Designing a minibinder for a bacterial toxin domain

The target is a Bacterial toxin 35 domain-containing protein from Bacillota, possibly just one domain of it. Every structure and outcome here is a prediction, with no binding measurements behind it.

Target sequence: MPSSKVHDAIGKLNSNQIKHIINGSKKSNHQWEKLVPDKNWGKIKEIIIDVMHNGADIPYKSVSSRVKMVNGQLVQVTYKKLPDGTIRISDAWVK

Starting binder, 69 residues: DNEEEESERIERALRRLFREFLREYRASGKKNPELRRSVLEFLSEHKEEAENPELKQFIRELMEEVKKA

Predicted starting complex, target first:
């Protein structure tokens, strides 16, 4: 995955999207404390970038995803590829 | 055709993930049961979502390899 597309996608995340990535929902704890004890977004963001660059590209339901082992944990990042080739990150979590 | 090419791409991606798992799991001295469980759960979810019977069977076989690791 090209580095500029990944960084652009990260930069387009708004605060509500970032909060959802960090905390998840009532149904789904995102478990970021397993890799980032303080859930610092800067550190989580770096992991997301790593997974998008180096992860295996495997479909997830109706969207695309990248999956990678990170320090003994399995991390998944979901995204959409828009018609113009740009990337929109939708979610990310530790499985 | 498009469907067969996509299935083969997914199989290659899953084998890559399996090799990453083996590397990490062996490096831990096989003392990371949480990682093994996470990988099995991921494969199980993907198997349930797959519509292609050959892909389902491939995932089933890969799960057996994870269990034997």
């Amino acid at each position: 995955m090209p580095s500029s597309k990944v960084h652009d996608a990260i930069g387009k995340l708004n605060s509500n999207q970032i909060k959802h990535i960090i905390n998840g929902s009532k149904k789904s704890n995102h478990q970021w404390e397993k890799l980032v004890p303080d859930k610092n977004w800067g550190k989580i963001k770096e992991i997301i970038i790593d997974v998008m660059h180096n992860g295996a590209d495997i479909p997830y339901k109706s969207v695309s995803s990248r999956v990678k082992m990170v320090n003994g944990q399995l991390v998944q990042v979901t995204y959409k590829k828009l018609p113009d080739g740009t990337i929109r990150i939708s979610d990310a979590w530790v499985k | 055709d498009n469907e067969e090419e996509e299935s083969e791409r997914i199989e290659r991606a899953l084998r890559r993930l399996f090799r990453e798992f083996l590397r990490e799991y062996r490096a831990s001295g096989k003392k990371n049961p949480e990682l093994r469980r996470s990988v099995l759960e991921f494969l199980s979810e993907h198997k349930e979502e797959a519509e292609n019977p050959e892909l389902k069977q491939f995932i089933r076989e890969l799960m057996e390899e994870v269990k034997k690791a």

The binder lays two helices across the target's strands. Its first helix brings A13, L14 and L17 against target I58, V67 and M69, while its second adds L35, V39 and F42 and reaches target L74 and K95. Hydrogen bonds and salt bridges surround this patch. Each candidate is built on the best design so far, called the reference, and compared with it. Replacements always name binder residues.

What happens with F21->T and F42->Q together? F21 in the first helix only grazes target M69, while F42 in the second rests on target I58, V67, L74 and K95.

Result: Predicted binding is greatly reduced, and no reliable pose emerges. Losing two large hydrophobic side chains probably undermines the packing, though their effects cannot be separated.

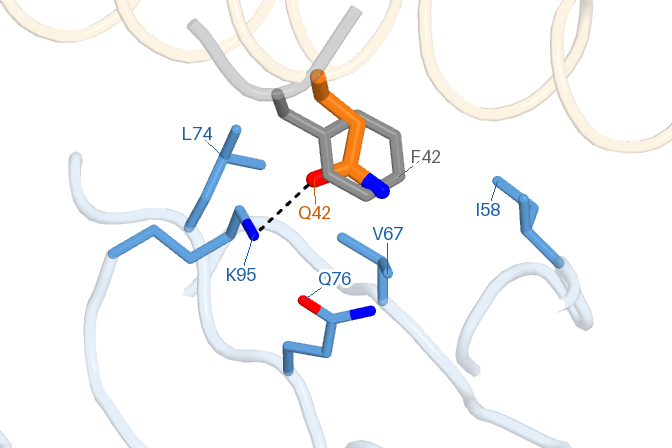
F42->Q near target I58, V67, L74 and K95, with the old side chain gray, the new one orange and target residues blue. The close-ups each come from a single predicted structure, whose polar contacts are dashed; only those that persist from model to model count as bonds in the text.

What about E49->M in the second helix, where the glutamate hardly reaches target K61?

Result: The modelled interaction gets stronger, and this candidate becomes the reference. M49 lies against target Y60 and K61. Binder E45 and H46 now also meet Y60, E45 with a hydrogen bond. A flexible, nonpolar side chain seems to suit the aromatic ring.

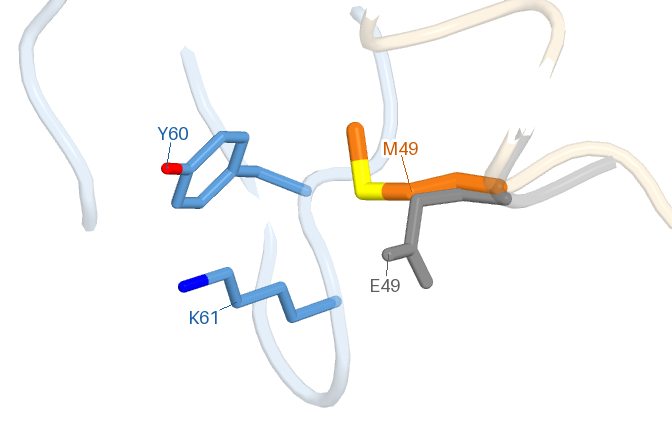
E49->M beside target Y60 and K61.

Can M49->R take over the methionine's contacts with target Y60 and K61?

Result: Predicted binding is reduced. Arginine keeps only K61, and binder E45 and H46 lose Y60 as well. A positive charge beside a lysine may be a poor substitute for nonpolar packing.

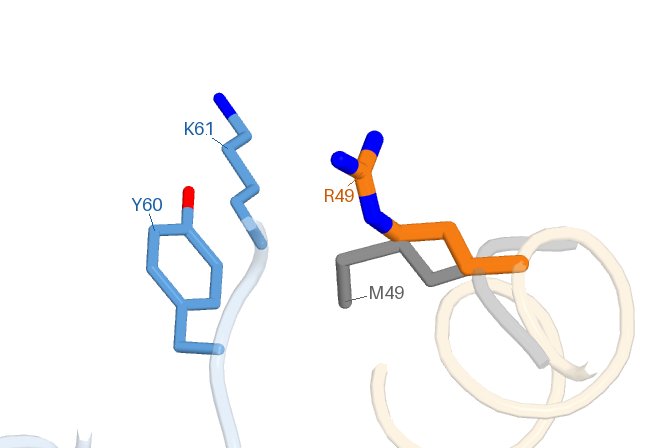
M49->R beside target Y60 and K61.

How does E45->D fare? This second-helix glutamate forms a salt bridge with target K95 and both touches and hydrogen-bonds to target Y60.

Result: The modelled interaction gets weaker. Aspartate keeps the charge but only brushes K95. One carbon shorter, it probably cannot reach either partner properly.

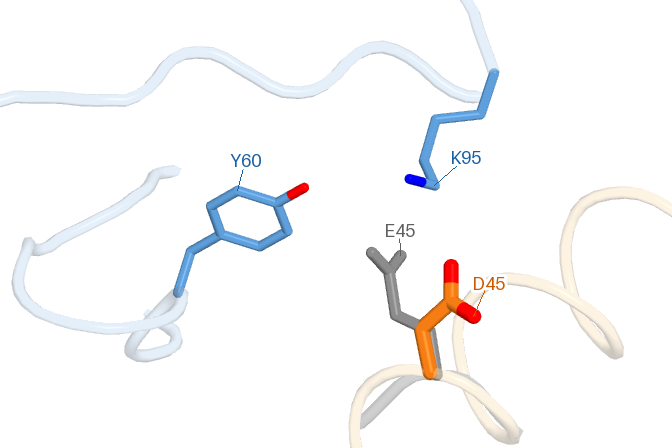
E45->D with target Y60 and K95.

What does F21->R do, given the phenylalanine's faint contact with target M69?

Result: It is predicted to diminish binding sharply, leaving no dependable pose. So small a contact does not explain this. F21 may support the binder's own fold or the packing behind the interface.

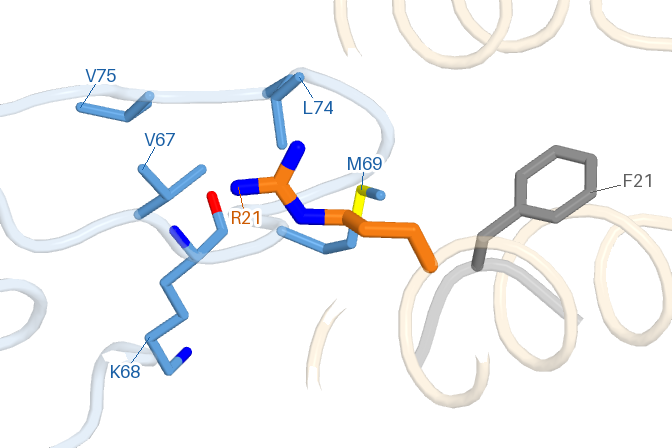
F21->R, laid onto the earlier design's pose, near target V67, M69 and L74.

And E24->R? In the first helix, E24 leans on target M69 and hydrogen-bonds to the backbone of target G72.

Result: Predicted binding is reduced. Arginine still touches M69, but the G72 bond goes, as do the bonds from binder E20 and S38 to the target backbone. Glutamate can accept a hydrogen bond from a backbone NH and arginine cannot, which may be the difference.

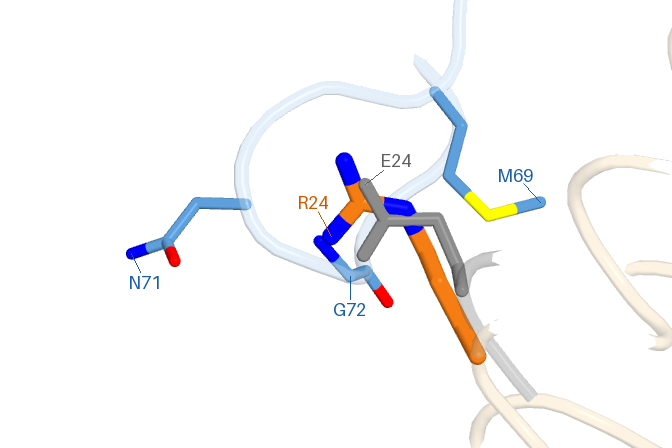
E24->R near target M69 and G72.

One turn earlier, E20 hydrogen-bonds to the backbone of target M69. What follows from E20->L?

Result: The modelled interaction gets much weaker. Leucine scarcely meets M69, and binder L14 loses target I58, although E24 gains contact with target G72. Exposed backbone probably favors a polar neighbor here.

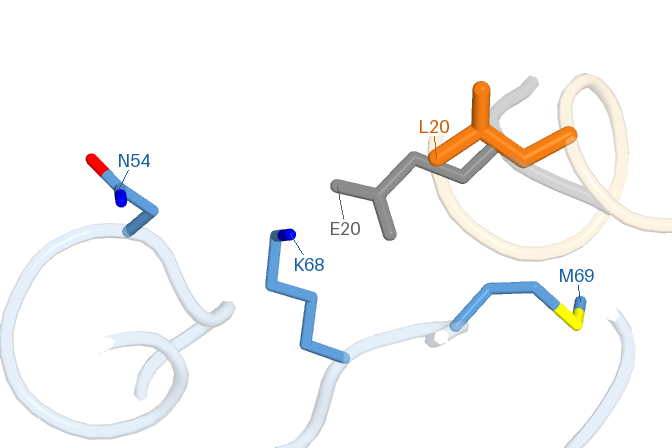
E20->L near target N54, K68 and M69.

How does E45->N compare with the glutamate that links target Y60 and K95?

Result: Predicted binding is greatly reduced. Asparagine holds no lasting contact, and binder H46 and M49 come away from Y60. Aspartate gives up reach; asparagine gives up charge too, which may explain the larger loss.

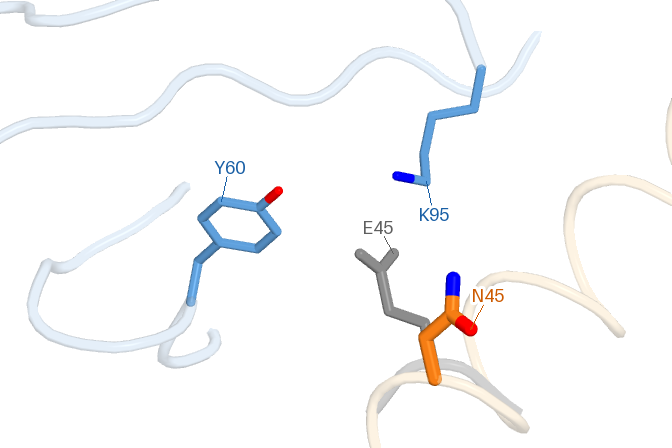
E45->N with target Y60 and K95.

What of N32->L, in the loop between the helices, where asparagine now just skims target G72?

Result: Predicted binding is essentially unchanged, and the reference stays. Leucine finds no steady partner, apparently trading away little.

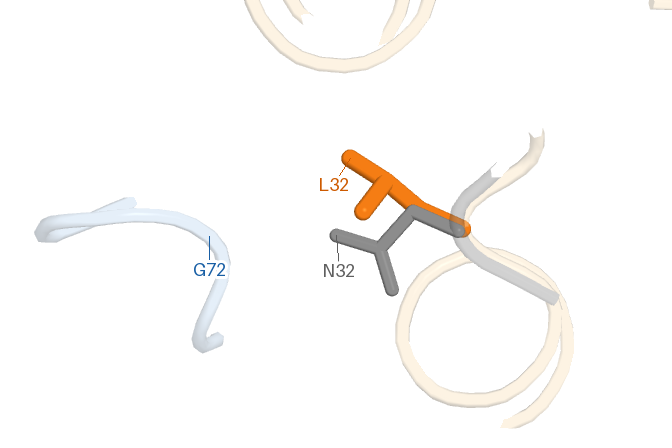
N32->L near target G72.

Early in the first helix, R9 forms a salt bridge with target D57 and hydrogen-bonds to its backbone. What does R9->Y bring?

Result: This replacement is predicted to diminish binding. Tyrosine touches D57 and hydrogen-bonds to it, but a neutral ring cannot supply the charge pairing that the aspartate seems to favor.

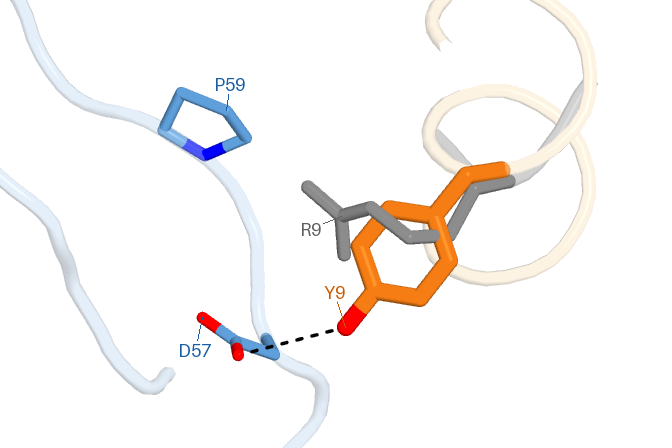
R9->Y beside target D57 and P59.

What if S38->A and H46->Q are combined in the second helix? S38 hydrogen-bonds to the backbone of target K95. H46 contacts target I58 and Y60 and bonds to the backbone of target P59.

Result: Predicted binding is improved, and both replacements enter the reference. A38 lightly touches target L74 and K95, while Q46 keeps I58 and the P59 bond but leaves Y60. Binder L14 loses I58, and E45 its bond to Y60. These contacts do not explain the gain. Alanine's preference for helices might help, but neither replacement can be credited alone.

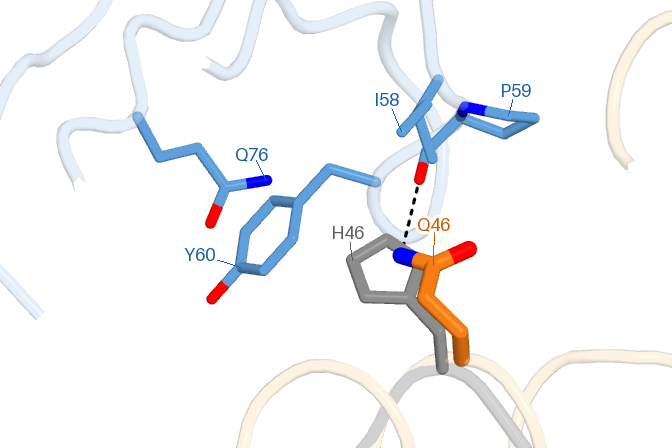
H46->Q near target I58, P59 and Y60.

Where do A13->I and E45->N lead? A13 in the first helix sits against target I58, and E45 pairs with target K95.

Result: The modelled interaction gets weaker. I13 meets target A56 instead, binder L14 regains I58, and N45 has no steady partner. Binder R16, E24 and N32 lose their bonds to the target backbone. The earlier E45->N result makes it a likely cause, leaving the role of I13 uncertain.

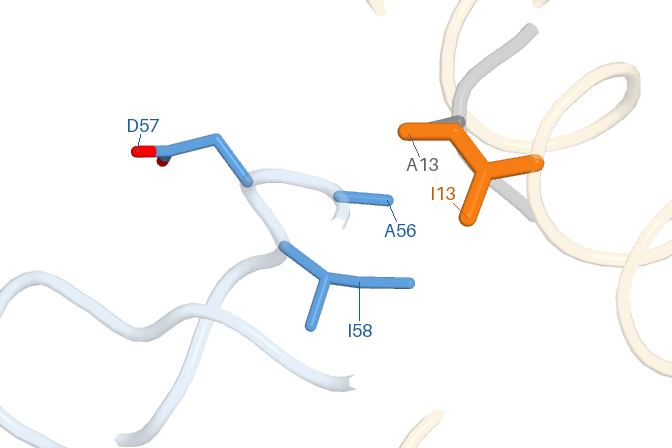
A13->I near target A56, D57 and I58.

What about L17->F with F42->D? L17 in the first helix covers target V67, M69 and L74, while F42 covers target I58, V67, L74 and K95.

Result: The pair is predicted to diminish binding greatly. F17 keeps the leucine's partners. D42 gains a salt bridge with K95 but abandons I58, V67 and L74. A charge on this hydrophobic patch is the likelier culprit, though F17 is not tested alone.

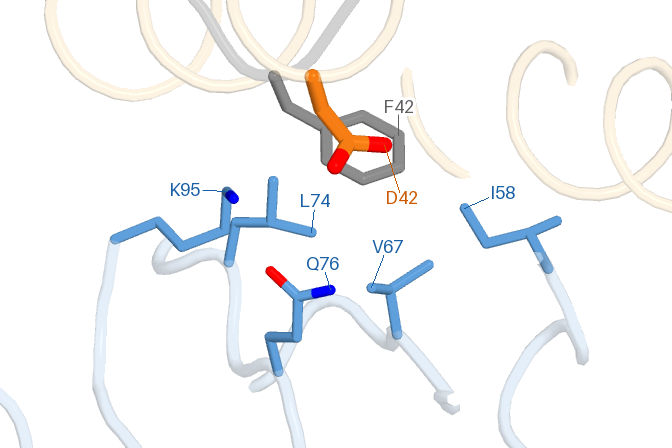
F42->D among target I58, V67, L74 and K95.

How do R16->Q and E20->D act together in the first helix? R16 hydrogen-bonds to the backbone of target N54, and E20 touches target M69 and bonds to its backbone.

Result: Predicted binding stays about level, so neither is kept. Q16 has no steady contact, D20 only grazes M69, and binder L14 regains target I58. Both bonds appear dispensable, suggesting that leucine's trouble at position 20 lies in its nonpolar character more than in a lost bond.

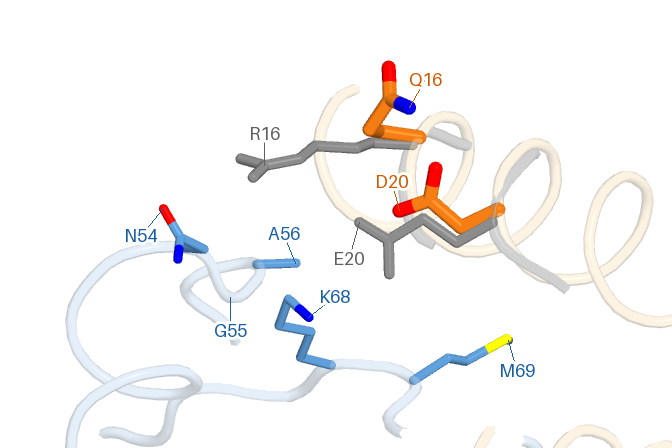
R16->Q and E20->D near target N54, K68 and M69.

What does E24->I make of the glutamate's contact with target M69 and its bond to the backbone of target G72?

Result: Predicted binding is reduced. Isoleucine retains M69, but neither it nor binder N32 bonds to G72. As with arginine, touching M69 seems insufficient without an acceptor facing this loop.

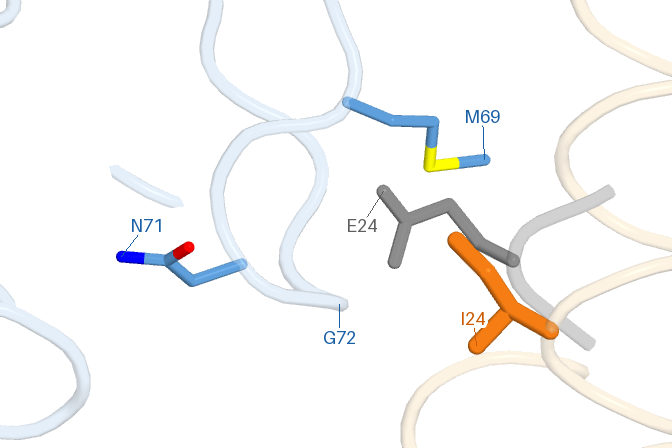
E24->I near target M69 and G72.

In the second helix, L35 nestles against target M69, G72 and Q73. What comes of L35->N?

Result: The modelled interaction gets weaker. Asparagine hydrogen-bonds to Q73 and the G72 backbone, but leaves M69, and binder N32 loses its G72 bond. The new polar contacts apparently do not repay the lost hydrophobic packing.

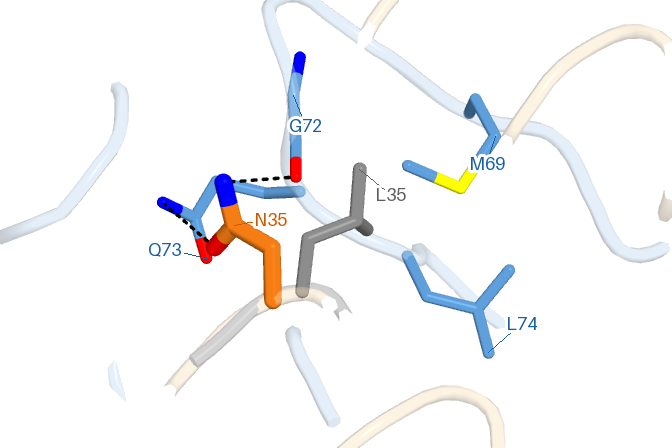
L35->N near target M69, G72 and Q73.

And E20->L with M49->Y? E20 touches target M69 and bonds to its backbone, while M49 lies on target Y60 and K61.

Result: Predicted binding falls steeply. L20 hardly touches M69, and Y49 keeps K61 but not Y60. Binder L17 loses target V67, and R16 and E24 lose their bonds to the target backbone. E20->L was already very costly alone, so the tyrosine's share is unclear.

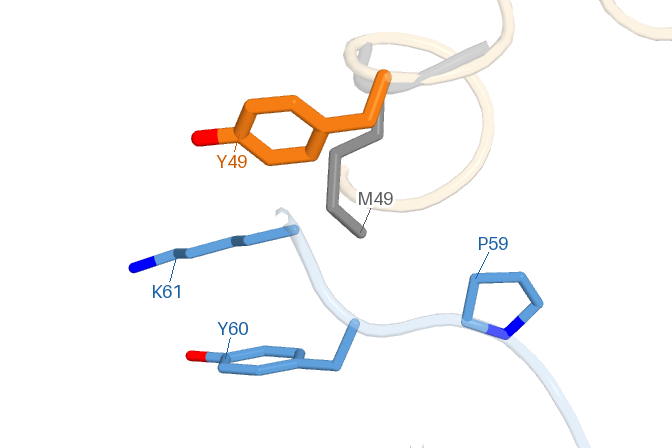
M49->Y near target P59, Y60 and K61.

What does F42->L do where the aromatic ring meets target I58, V67, L74 and K95?

Result: It is predicted to boost binding and becomes the reference. Leucine keeps all those partners. Binder A38 settles against L74 and K95, and R9 forms a salt bridge with target D57, although A13 loses I58. A smaller side chain that is still hydrophobic may let the helices seat more snugly.

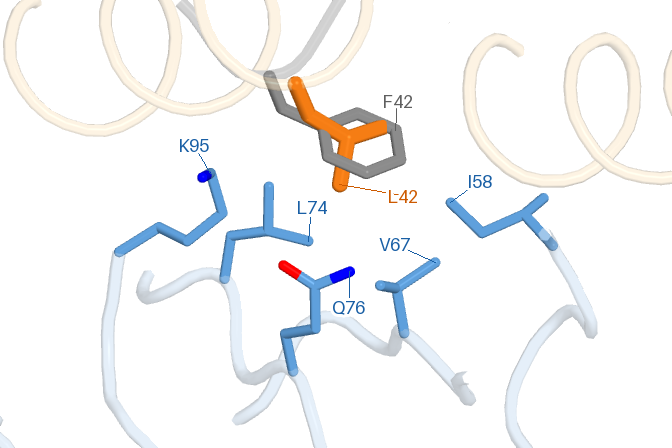
F42->L among target I58, V67, L74 and K95.

This candidate is the best overall, carrying S38->A, F42->L, H46->Q and E49->M. Its predicted binding is greatly improved over the start, and its interface is modelled with confidence.

Final binder: DNEEEESERIERALRRLFREFLREYRASGKKNPELRRAVLELLSEQKEMAENPELKQFIRELMEEVKKA

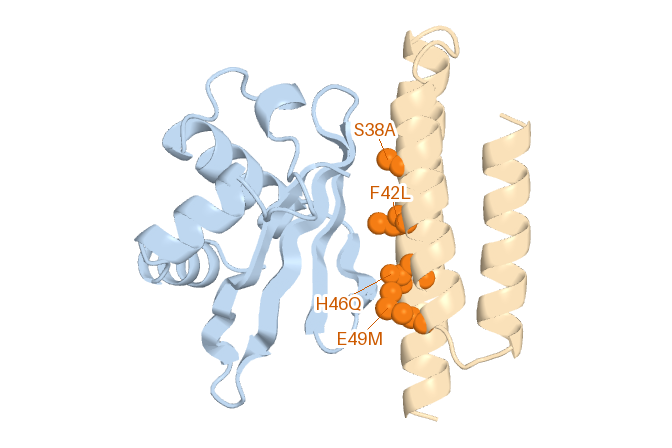
The final complex, with the target pale blue, the binder pale orange and the side chains that differ from the start as orange spheres.

What, then, does this target want? The predictions favor hydrophobic cover for target I58, V67, M69 and L74, supplied by binder L14, L17, L35 and L42. Leucine does better than phenylalanine at 42, and F21 is worth keeping despite its modest contact. Methionine at 49 suits target Y60, and A38 and Q46 are favored as a pair.

Around the rim, the predictions favor R9 opposite target D57 and a full-length glutamate at 45 opposite target K95. They also favor glutamate at 24, although its bond to target G72 is absent from the final model, and an acidic side chain at 20. Positions 16 and 32 appear more tolerant. The changes to avoid are polar or charged residues at 21, 35 and 42, leucine at 20, arginine or isoleucine at 24, arginine at 49, and anything that removes the charge at 9 or shortens the reach of 45.